# Building an interface along the edge strand of RuvC

A phenylalanine projected from a helix beside an open β-strand edge in the target, the Holliday junction resolvase RuvC from the endosymbiont GvMRE of Glomus versiforme. A 72-residue minibinder lay across this site, pairing its strand with the target's and placing a helix on either side. All structures and outcomes here were computed, and none was confirmed by experiment.

Target sequence: MPNKFLSIDPSGSGTTGCVFYDEKKKVYQFFNFTNKNWQEHFSFLSQLCQEKKINVLIYENTNFIYGRQFAGSVSLLKLIGGIECLKYACPAIKKVDNILVKQVKDFYKKAVQGTLTIPELERKIGRKGGWFFQGQKINVHELDALLGLNLYLSPPKEKKSKKITL

Starting binder: SPLARFLRREFLEAFREQFQFQINFVKNGDPDTTFGFRFFDLSASPDERREQRRLQRAFEREFRRAQRRRRS

Predicted structure:
């Protein structure tokens, strides 16, 4: 049965990037949302999950570095806790999973080197450069969400596919 | 316009739904809240994609206009 995916690059006080993928329709929708309050990000994600009837929720999980970044890390940690709990509030969600920051960075490096490709994604060099999805420029937050989705759909060789028994 | 007839109903519906979602969400929200939205249909022809992009820009303009009107 085709799934509806939402991949999230969360931010507690900056810009959250998201990619929705409807597997049946082969449709992508990219979102970015900017607000200083993590509760507004959670409200946005909760409503998006409900309206899009998301089945599989994926987020980029981060390793926290305490100290000078503590306040920003706290907001992000609270938001991630909320995201983990969305499966209890949104009935269509069958699975919540995460991708580590390191995995996204490693995949990004391979994409830059040209050793991995996403057919719709193109990198252009120079001052007008950046990352383009089907000819439209996407920002770094949307890119990170797309990389997370791609990693989930094409699991890395070093780990077995995860099967969730309910 | 002949090109307008190439647009899939799903594309127009997605933008109408997103516009309403954004209006409802920011109704009482922080004035510094911003949204960005992009829709991509992998099955769309090059001509359909060009028209979809044109309509996407039109919806973005209407959203910003509606947001300013709501605040004033």
């Amino acid at each position: 049965m085709p799934n509806k995916f939402l991949s999230i690059d969360p931010s507690g006080s900056g810009t959250t990037g998201c990619v929705f993928y409807d597997e049946k329709k082969k449709v992508y929708q990219f979102f970015n949302f900017t607000n200083k309050n993590w509760q507004e990000h959670f409200s946005f994600l909760s409503q998006l999950c409900q309206e899009k009837k998301i089945n599989v929720l994926i987020y980029e999980n981060t390793n926290f570095i305490y100290g000078r970044q503590f306040a920003g890390s706290v907001s992000l940690l609270k938001l991630i806790g909320g995201i983990e709990c969305l499966k209890y509030a949104c009935p269509a969600i069958k699975k919540v999973d995460n991708i580590l920051v390191k995995q996204v960075k490693d995949f990004y490096k391979k994409a830059v080197q040209g050793t991995l490709t996403i057919p719709e994604l193109e990198r252009k060099i120079g001052r007008k450069g950046g990352w383009f999805f089907q000819g439209q420029k996407i920002n770094v937050h949307e890119l990170d969400a797309l990389l997370g989705l791609n990693l989930y759909l094409s699991p890395p060789k070093e780990k077995k596919s995860k099967k969730i028994t309910l | 316009s002949p090109l307008a007839r190439f647009l899939r109903r799903e594309f127009l519906e997605a933008f109408r739904e997103q516009f309403q979602f954004q209006i409802n969400f920011v109704k009482n929200g922080d004035p510094d809240t911003t949204f960005g939205f992009r829709f991509f249909d992998l099955s769309a022809s090059p001509d359909e994609r060009r028209e979809q992009r044109r309509l996407q820009r039109a919806f973005e303009r209407e959203f910003r206009r509606a947001q300013r009107r709501r605040r004033s």

Every mutation was made in the binder. Each design was compared with the working design, the best up to that point, which was initially the starting binder.

## The surface around the target's Phe44

With glutamine in place of Glu10 and asparagine in place of Asp30, the first design underperformed badly in silico. Glu10 had grazed the target's Lys25, and Asp30 had rested against its Asn35. Both mutations removed a negative charge, but no reliable complex emerged to show whether that mattered.

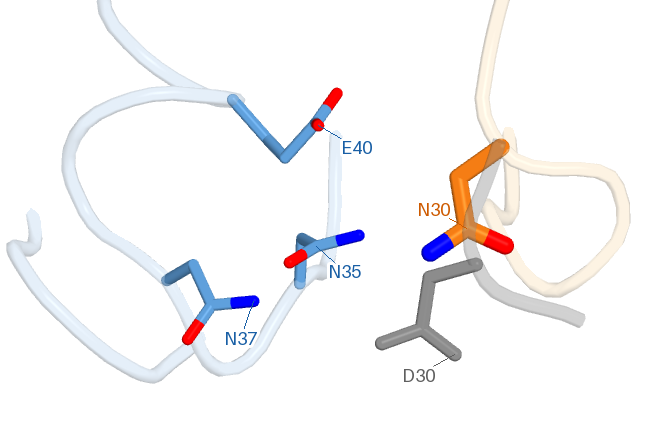
Asparagine in place of Asp30 near target Asn35, Asn37 and Glu40, with the old side chain gray, the new one orange and target residues blue. These views use one predicted model apiece and draw its polar contacts as dashes; the description keeps to bonds found in a majority of the models.

Tyrosine in place of both Phe25 and Arg38 also underperformed by a wide margin, leaving the binder's position uncertain. Phe25 had nestled among the target's Phe33, Ser43, Phe44 and Gln47, where an added hydroxyl might fit poorly. Arg38 had formed a salt bridge with target Glu142, which tyrosine could not reproduce.

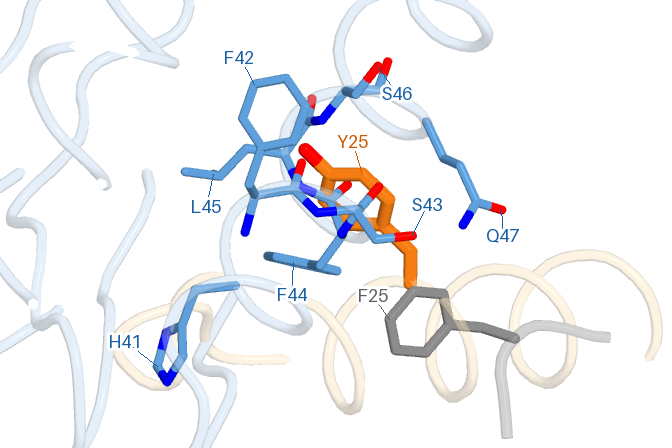
Tyrosine in place of Phe25, overlaid on the earlier pose, near target Ser43, Phe44 and Gln47.

Proline in place of Asp32, with isoleucine in place of Phe35, underperformed and gave no dependable model. Phe35 had covered the target's Phe33 and Phe44. Isoleucine's branch near the backbone may have suited that spot poorly, or proline may have constrained the preceding loop.

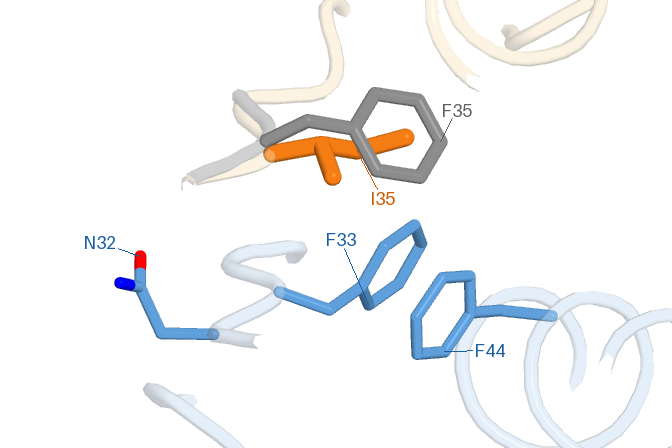
Isoleucine in place of Phe35 beside target Asn32, Phe33 and Phe44.

Leucine in place of Phe35, with valine in place of Phe39, strongly outperformed the starting binder in silico and became the working design. Leucine kept the contacts with target Phe33 and Phe44, while valine touched target Gln29 but no longer Val27. The binder's Arg8 and Ala14 gained hydrogen bonds, although its Phe37 lost contacts. Smaller hydrophobic side chains perhaps let the strand settle more comfortably.

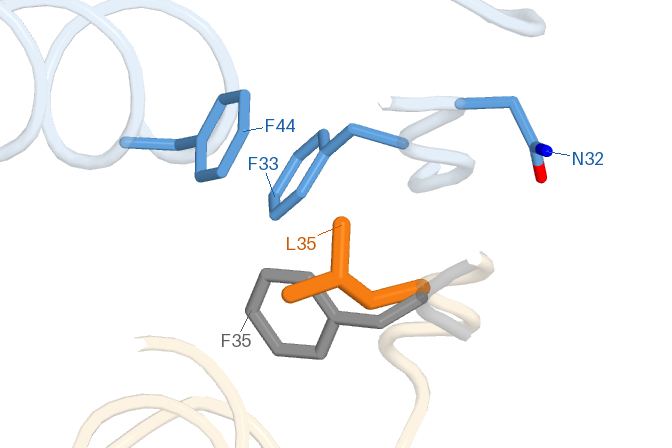
Leucine in place of Phe35 beside target Asn32, Phe33 and Phe44.

The next design carried histidine in place of Phe21, phenylalanine in place of Val39 and glutamate in place of Asp41. It underperformed severely and could not be placed reliably. Phe21 had lain against the target's Phe44, Gln47, Leu48 and Glu51, a partly greasy surface that polar histidine would probably cover less well, though the other mutations may have contributed.

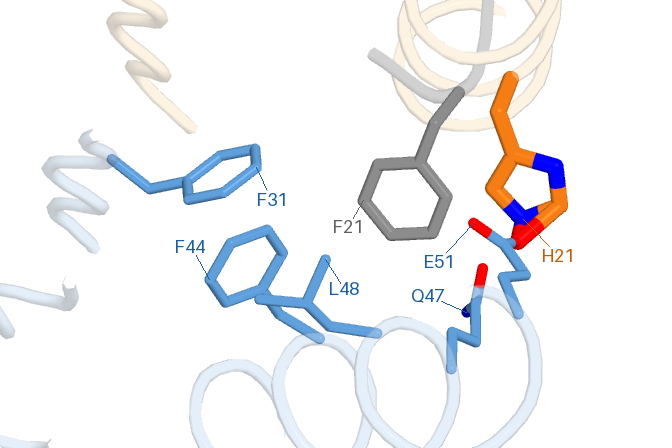
Histidine in place of Phe21 near target Phe31, Phe44, Gln47, Leu48 and Glu51.

## The first helix and the paired strands

Serine in place of Glu17 and alanine in place of Gln18 together outperformed the working design by a large margin in silico, and both were kept. Ser17 hydrogen-bonded to target Lys52, which glutamate had only brushed. Ala18 gave up glutamine's hydrogen bond to the target backbone but still touched target Phe31, as the binder's Leu35 and Phe37 now did too. Shorter side chains may have let the hydrophobic surfaces close together.

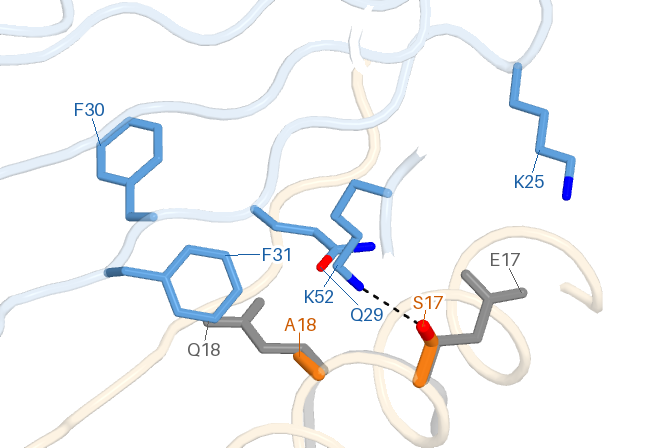
Serine in place of Glu17 and alanine in place of Gln18 near target Gln29, Phe31 and Lys52.

A design with threonine in place of Gly36, alanine in place of Leu42 and asparagine in place of Gln56 outperformed its parent and became the working design. Thr36 and Ala42 preserved the backbone pairing with target Asn32 and Lys26, although alanine no longer reached target Phe133. Asn56 hydrogen-bonded to target Gln136. Threonine favors strands more than glycine does, which may also have helped.

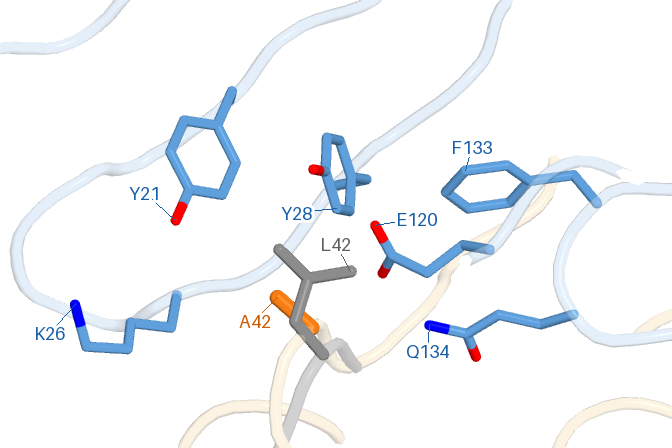
Alanine in place of Leu42 near target Lys26, Tyr28 and Phe133.

Glutamate in place of Asp32, with alanine in place of Gln52, underperformed heavily. Position 32 hardly met the target with either side chain, whereas alanine erased a hydrogen bond to target Gln134. That loss offered a plausible, unproven explanation, and a new salt bridge between binder Arg49 and target Glu120 did not compensate.

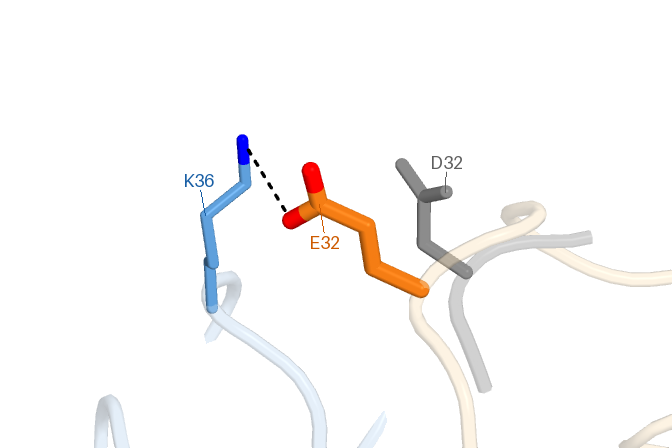
Glutamate in place of Asp32 near target Lys36.

Serine in place of Arg8, phenylalanine in place of Leu35 and tryptophan in place of Arg49 underperformed in combination. Serine lost the hydrogen bond to the backbone of target Lys25, while tryptophan added contact with target Glu120. Phe35 touched the same target rings as leucine had, but the binder's Ala14 and Ala18 lost their contacts, hinting that the extra bulk held the helix away.

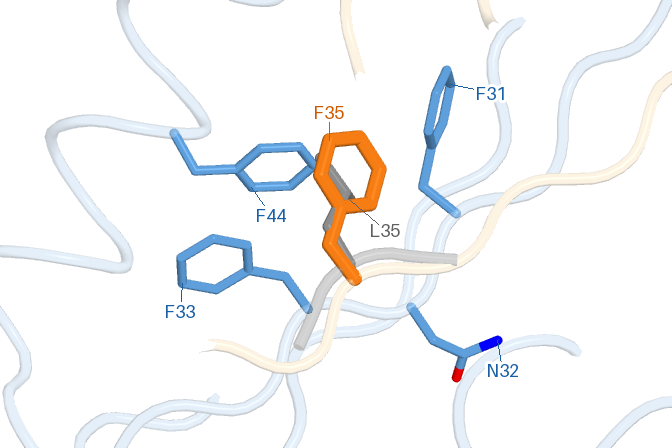
Phenylalanine in place of Leu35 among target Phe31, Phe33 and Phe44.

With valine in place of Phe11 and glutamate in place of Phe25, the design underperformed sharply and had no trustworthy placement. Phe11 had scarcely reached the target. The likelier cause was a charge introduced where Phe25 had covered target Phe33 and Phe44.

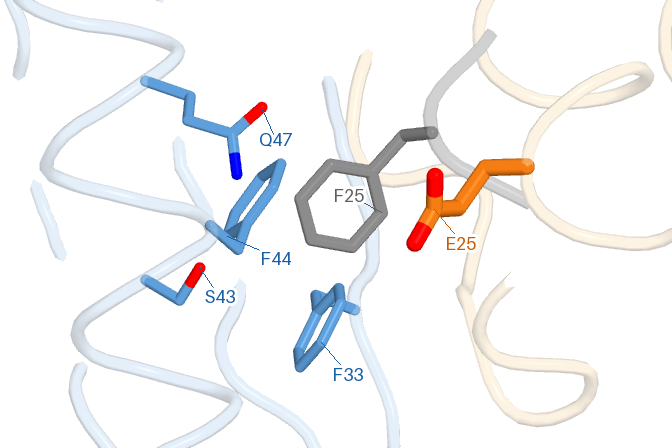
Glutamate in place of Phe25, overlaid on the earlier pose, near target Phe33, Ser43, Phe44 and Gln47.

## The pocket beside the target's Phe30 and Phe133

Valine in place of Phe40, with glutamate in place of Ser43, roughly matched the working design in silico and was not adopted. Valine reached the same target residues as the ring had: Tyr28, Phe30, Phe133, Gln134 and Gln136. Glu43 leaned against target Lys26, while hydrogen bonds from binder Asp41 and Arg53 to target Gln134 disappeared. The pocket apparently did not require an aromatic occupant.

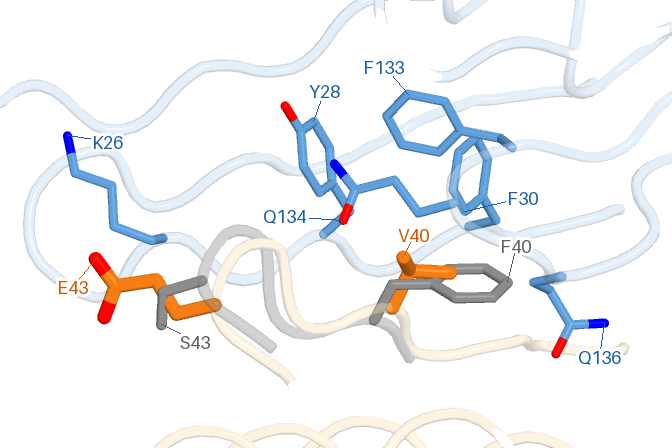
Valine in place of Phe40 and glutamate in place of Ser43 near target Lys26, Tyr28, Phe30 and Phe133.

Glutamate in place of Leu35 and asparagine in place of Phe40 underperformed drastically, with no credible complex. Both original residues had sat against aromatic clusters on the target, where polar replacements would probably shed water at a cost.

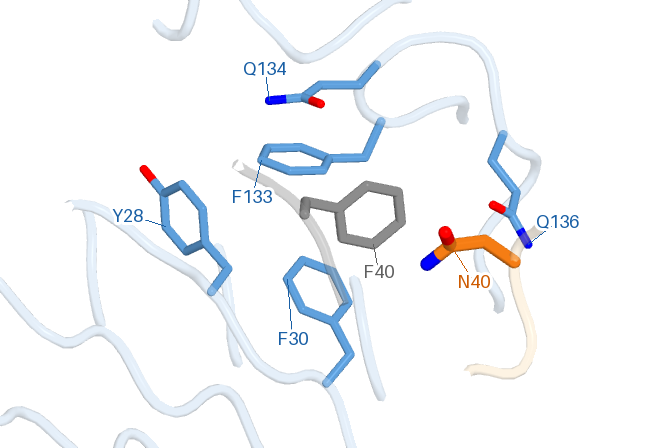
Asparagine in place of Phe40, overlaid on the earlier pose, near target Tyr28, Phe30 and Phe133.

Glycine in place of Ala14, combined with valine in place of Phe40 and glutamate in place of Ser43, again left the prediction about level. Glycine traded alanine's contacts with target Val27 and Gln29 for a backbone hydrogen bond to Gln29. Since the other two mutations had already been tried as a pair, Ala14's methyl group appeared dispensable.

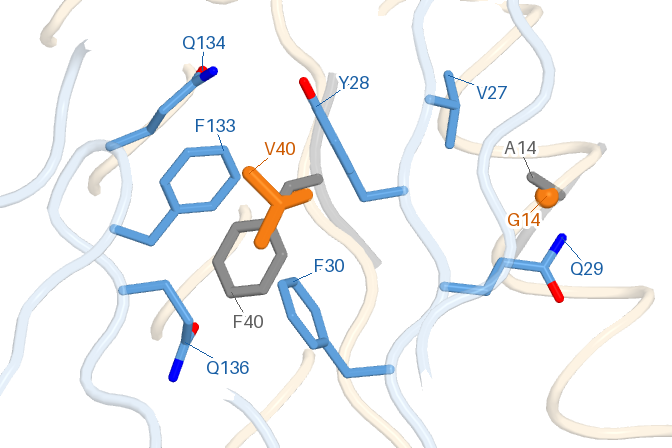
Valine in place of Phe40 and glycine in place of Ala14 near target Val27, Gln29, Phe30 and Phe133.

Little changed overall with glutamate in place of Ser17, tryptophan in place of Thr34 and tyrosine in place of Phe40. Glu17 formed a salt bridge with target Lys52, and Trp34 maintained the strand pairing. Tyr40 retained the pocket contacts and hydrogen-bonded to target Gln136, yet these additions brought no net predicted advantage.

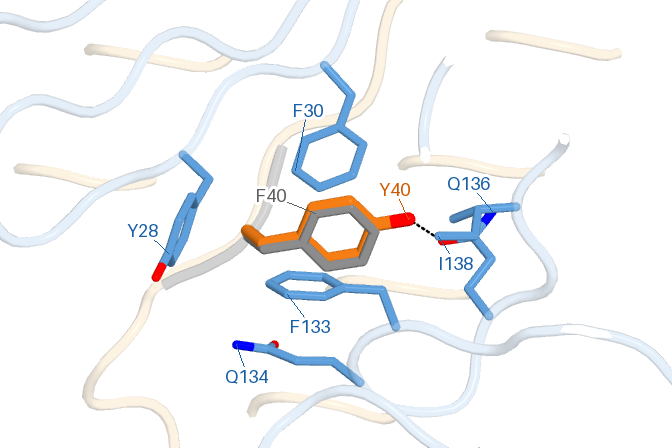
Tyrosine in place of Phe40 near target Tyr28, Phe30, Phe133 and Gln136.

Tryptophan in place of both Glu10 and Phe40 underperformed greatly, and the binder found no settled position. The double ring may have been too large for a pocket that accepted valine and tyrosine. Glu10's contact with target Lys25 was also at stake.

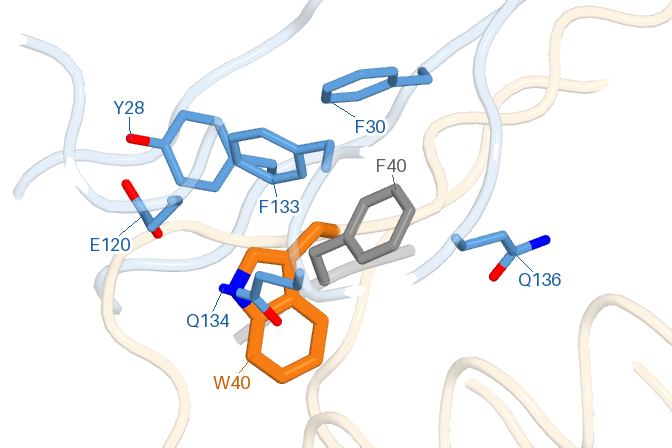
Tryptophan in place of Phe40, overlaid on the earlier pose, near target Tyr28, Phe30, Glu120 and Phe133.

Aspartate in place of Phe40, methionine in place of Ala44 and glutamine in place of Arg53 likewise underperformed badly, yielding no reliable model. Ala44 had been peripheral, but Arg53 had lain along the target loop from Gln134 to Gln136. Disturbing that contact, or placing a charge among the pocket's rings, could explain the result.

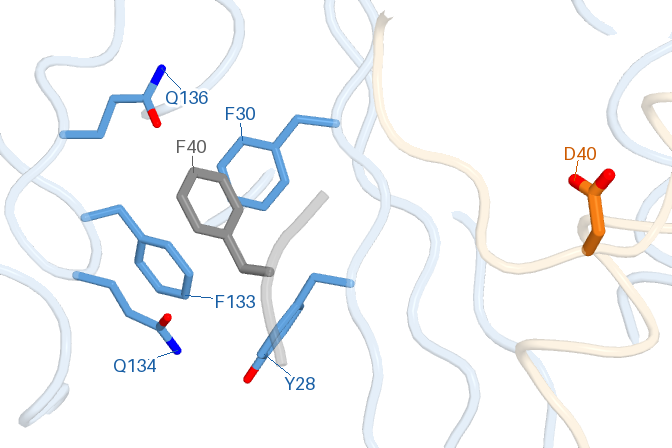
Aspartate in place of Phe40, overlaid on the earlier pose, near target Tyr28, Phe30 and Phe133.

## The margins of the interface

A design with glutamine in place of Ala14 and leucine in place of Asp32 underperformed markedly and lacked a convincing placement. Ala14 had fitted against target Val27 and Gln29, perhaps leaving room only for small residues. Asp32 made little target contact, but every design replacing it had underperformed, so a role in shaping the binder's loop remained possible.

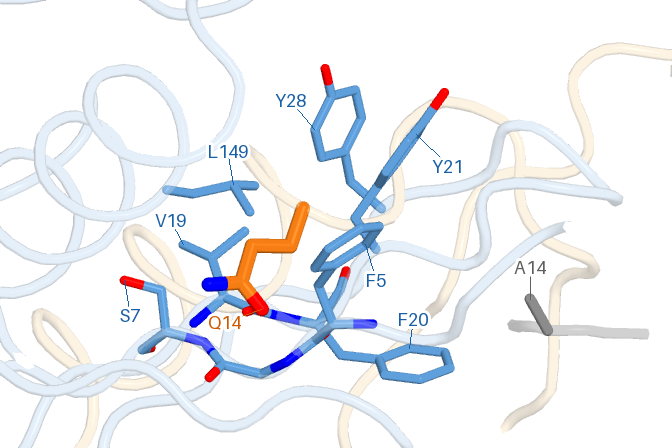
Glutamine in place of Ala14, overlaid on the earlier pose, with target Val19, Phe20, Tyr21 and Tyr28.

Aspartate in place of both Glu10 and Ser17, with glycine in place of Asp30, performed on a par with the working design. Asp10 stayed against target Lys25, while the hydrogen bonds to target Lys52 and Asn35 lapsed. Neither bond seemed essential.

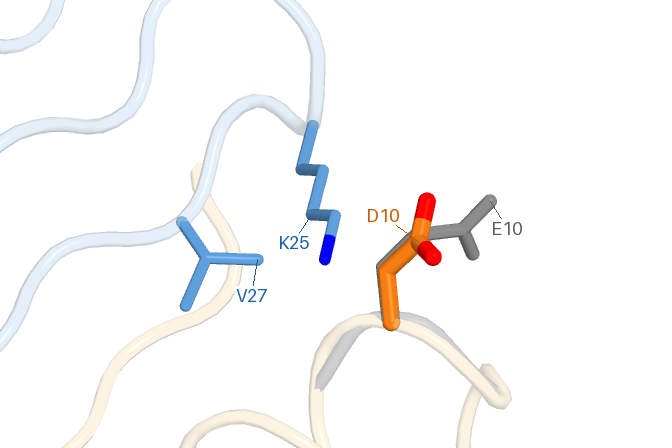
Aspartate in place of Glu10 near target Lys25 and Val27.

Glycine in place of Asp30, asparagine in place of Gln52 and leucine in place of Glu60 underperformed steeply in silico, leaving the complex unresolved. Gly30 had just been tolerated, and Glu60 had only skimmed target Gln136. Suspicion therefore fell on the shorter side chain at position 52, which might no longer reach target Gln134.

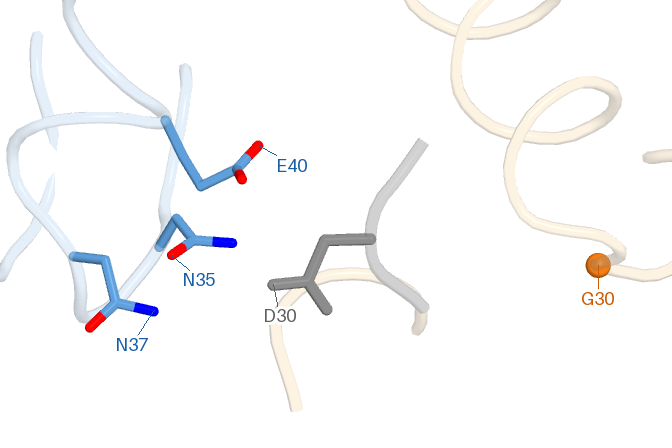
Glycine in place of Asp30, overlaid on the earlier pose, near target Asn35, Asn37 and Glu40.

## The whole interface

The best design combined Ser17, Ala18, Leu35, Thr36, Val39, Ala42 and Asn56. It far outperformed the starting binder in silico, with a confidently predicted interface.

Final binder: SPLARFLRREFLEAFRSAFQFQINFVKNGDPDTTLTFRVFDASASPDERREQRRLNRAFEREFRRAQRRRRS

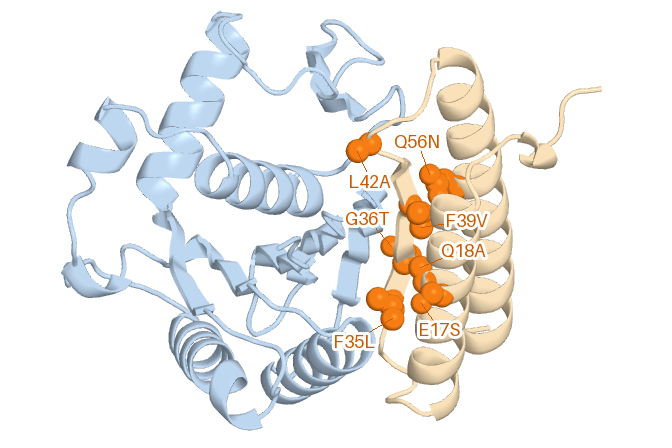
The final complex, with the target pale blue, the binder pale orange and side chains that differ from the start as orange spheres.

The predictions favored a binder strand paired along the target's Lys26 to Thr34, with hydrophobic side chains on both faces. On one face, binder Phe21, Phe25 and Leu35 covered the surface around target Phe44, with small residues at binder positions 14 and 18. On the other, binder position 40 accepted phenylalanine, tyrosine or valine beside target Phe30 and Phe133. The favored polar contacts joined binder Arg38 to target Glu142, and binder Gln52, Arg53 and Asn56 to the target loop from Gln134 to Gln136.

Because mutations came in groups, the warnings remained inferences. The predictions argued against more polar residues at binder positions 21, 25 and 35; aspartate, asparagine or tryptophan at 40; bulk at 14; a shorter side chain at 52; and replacing Asp32.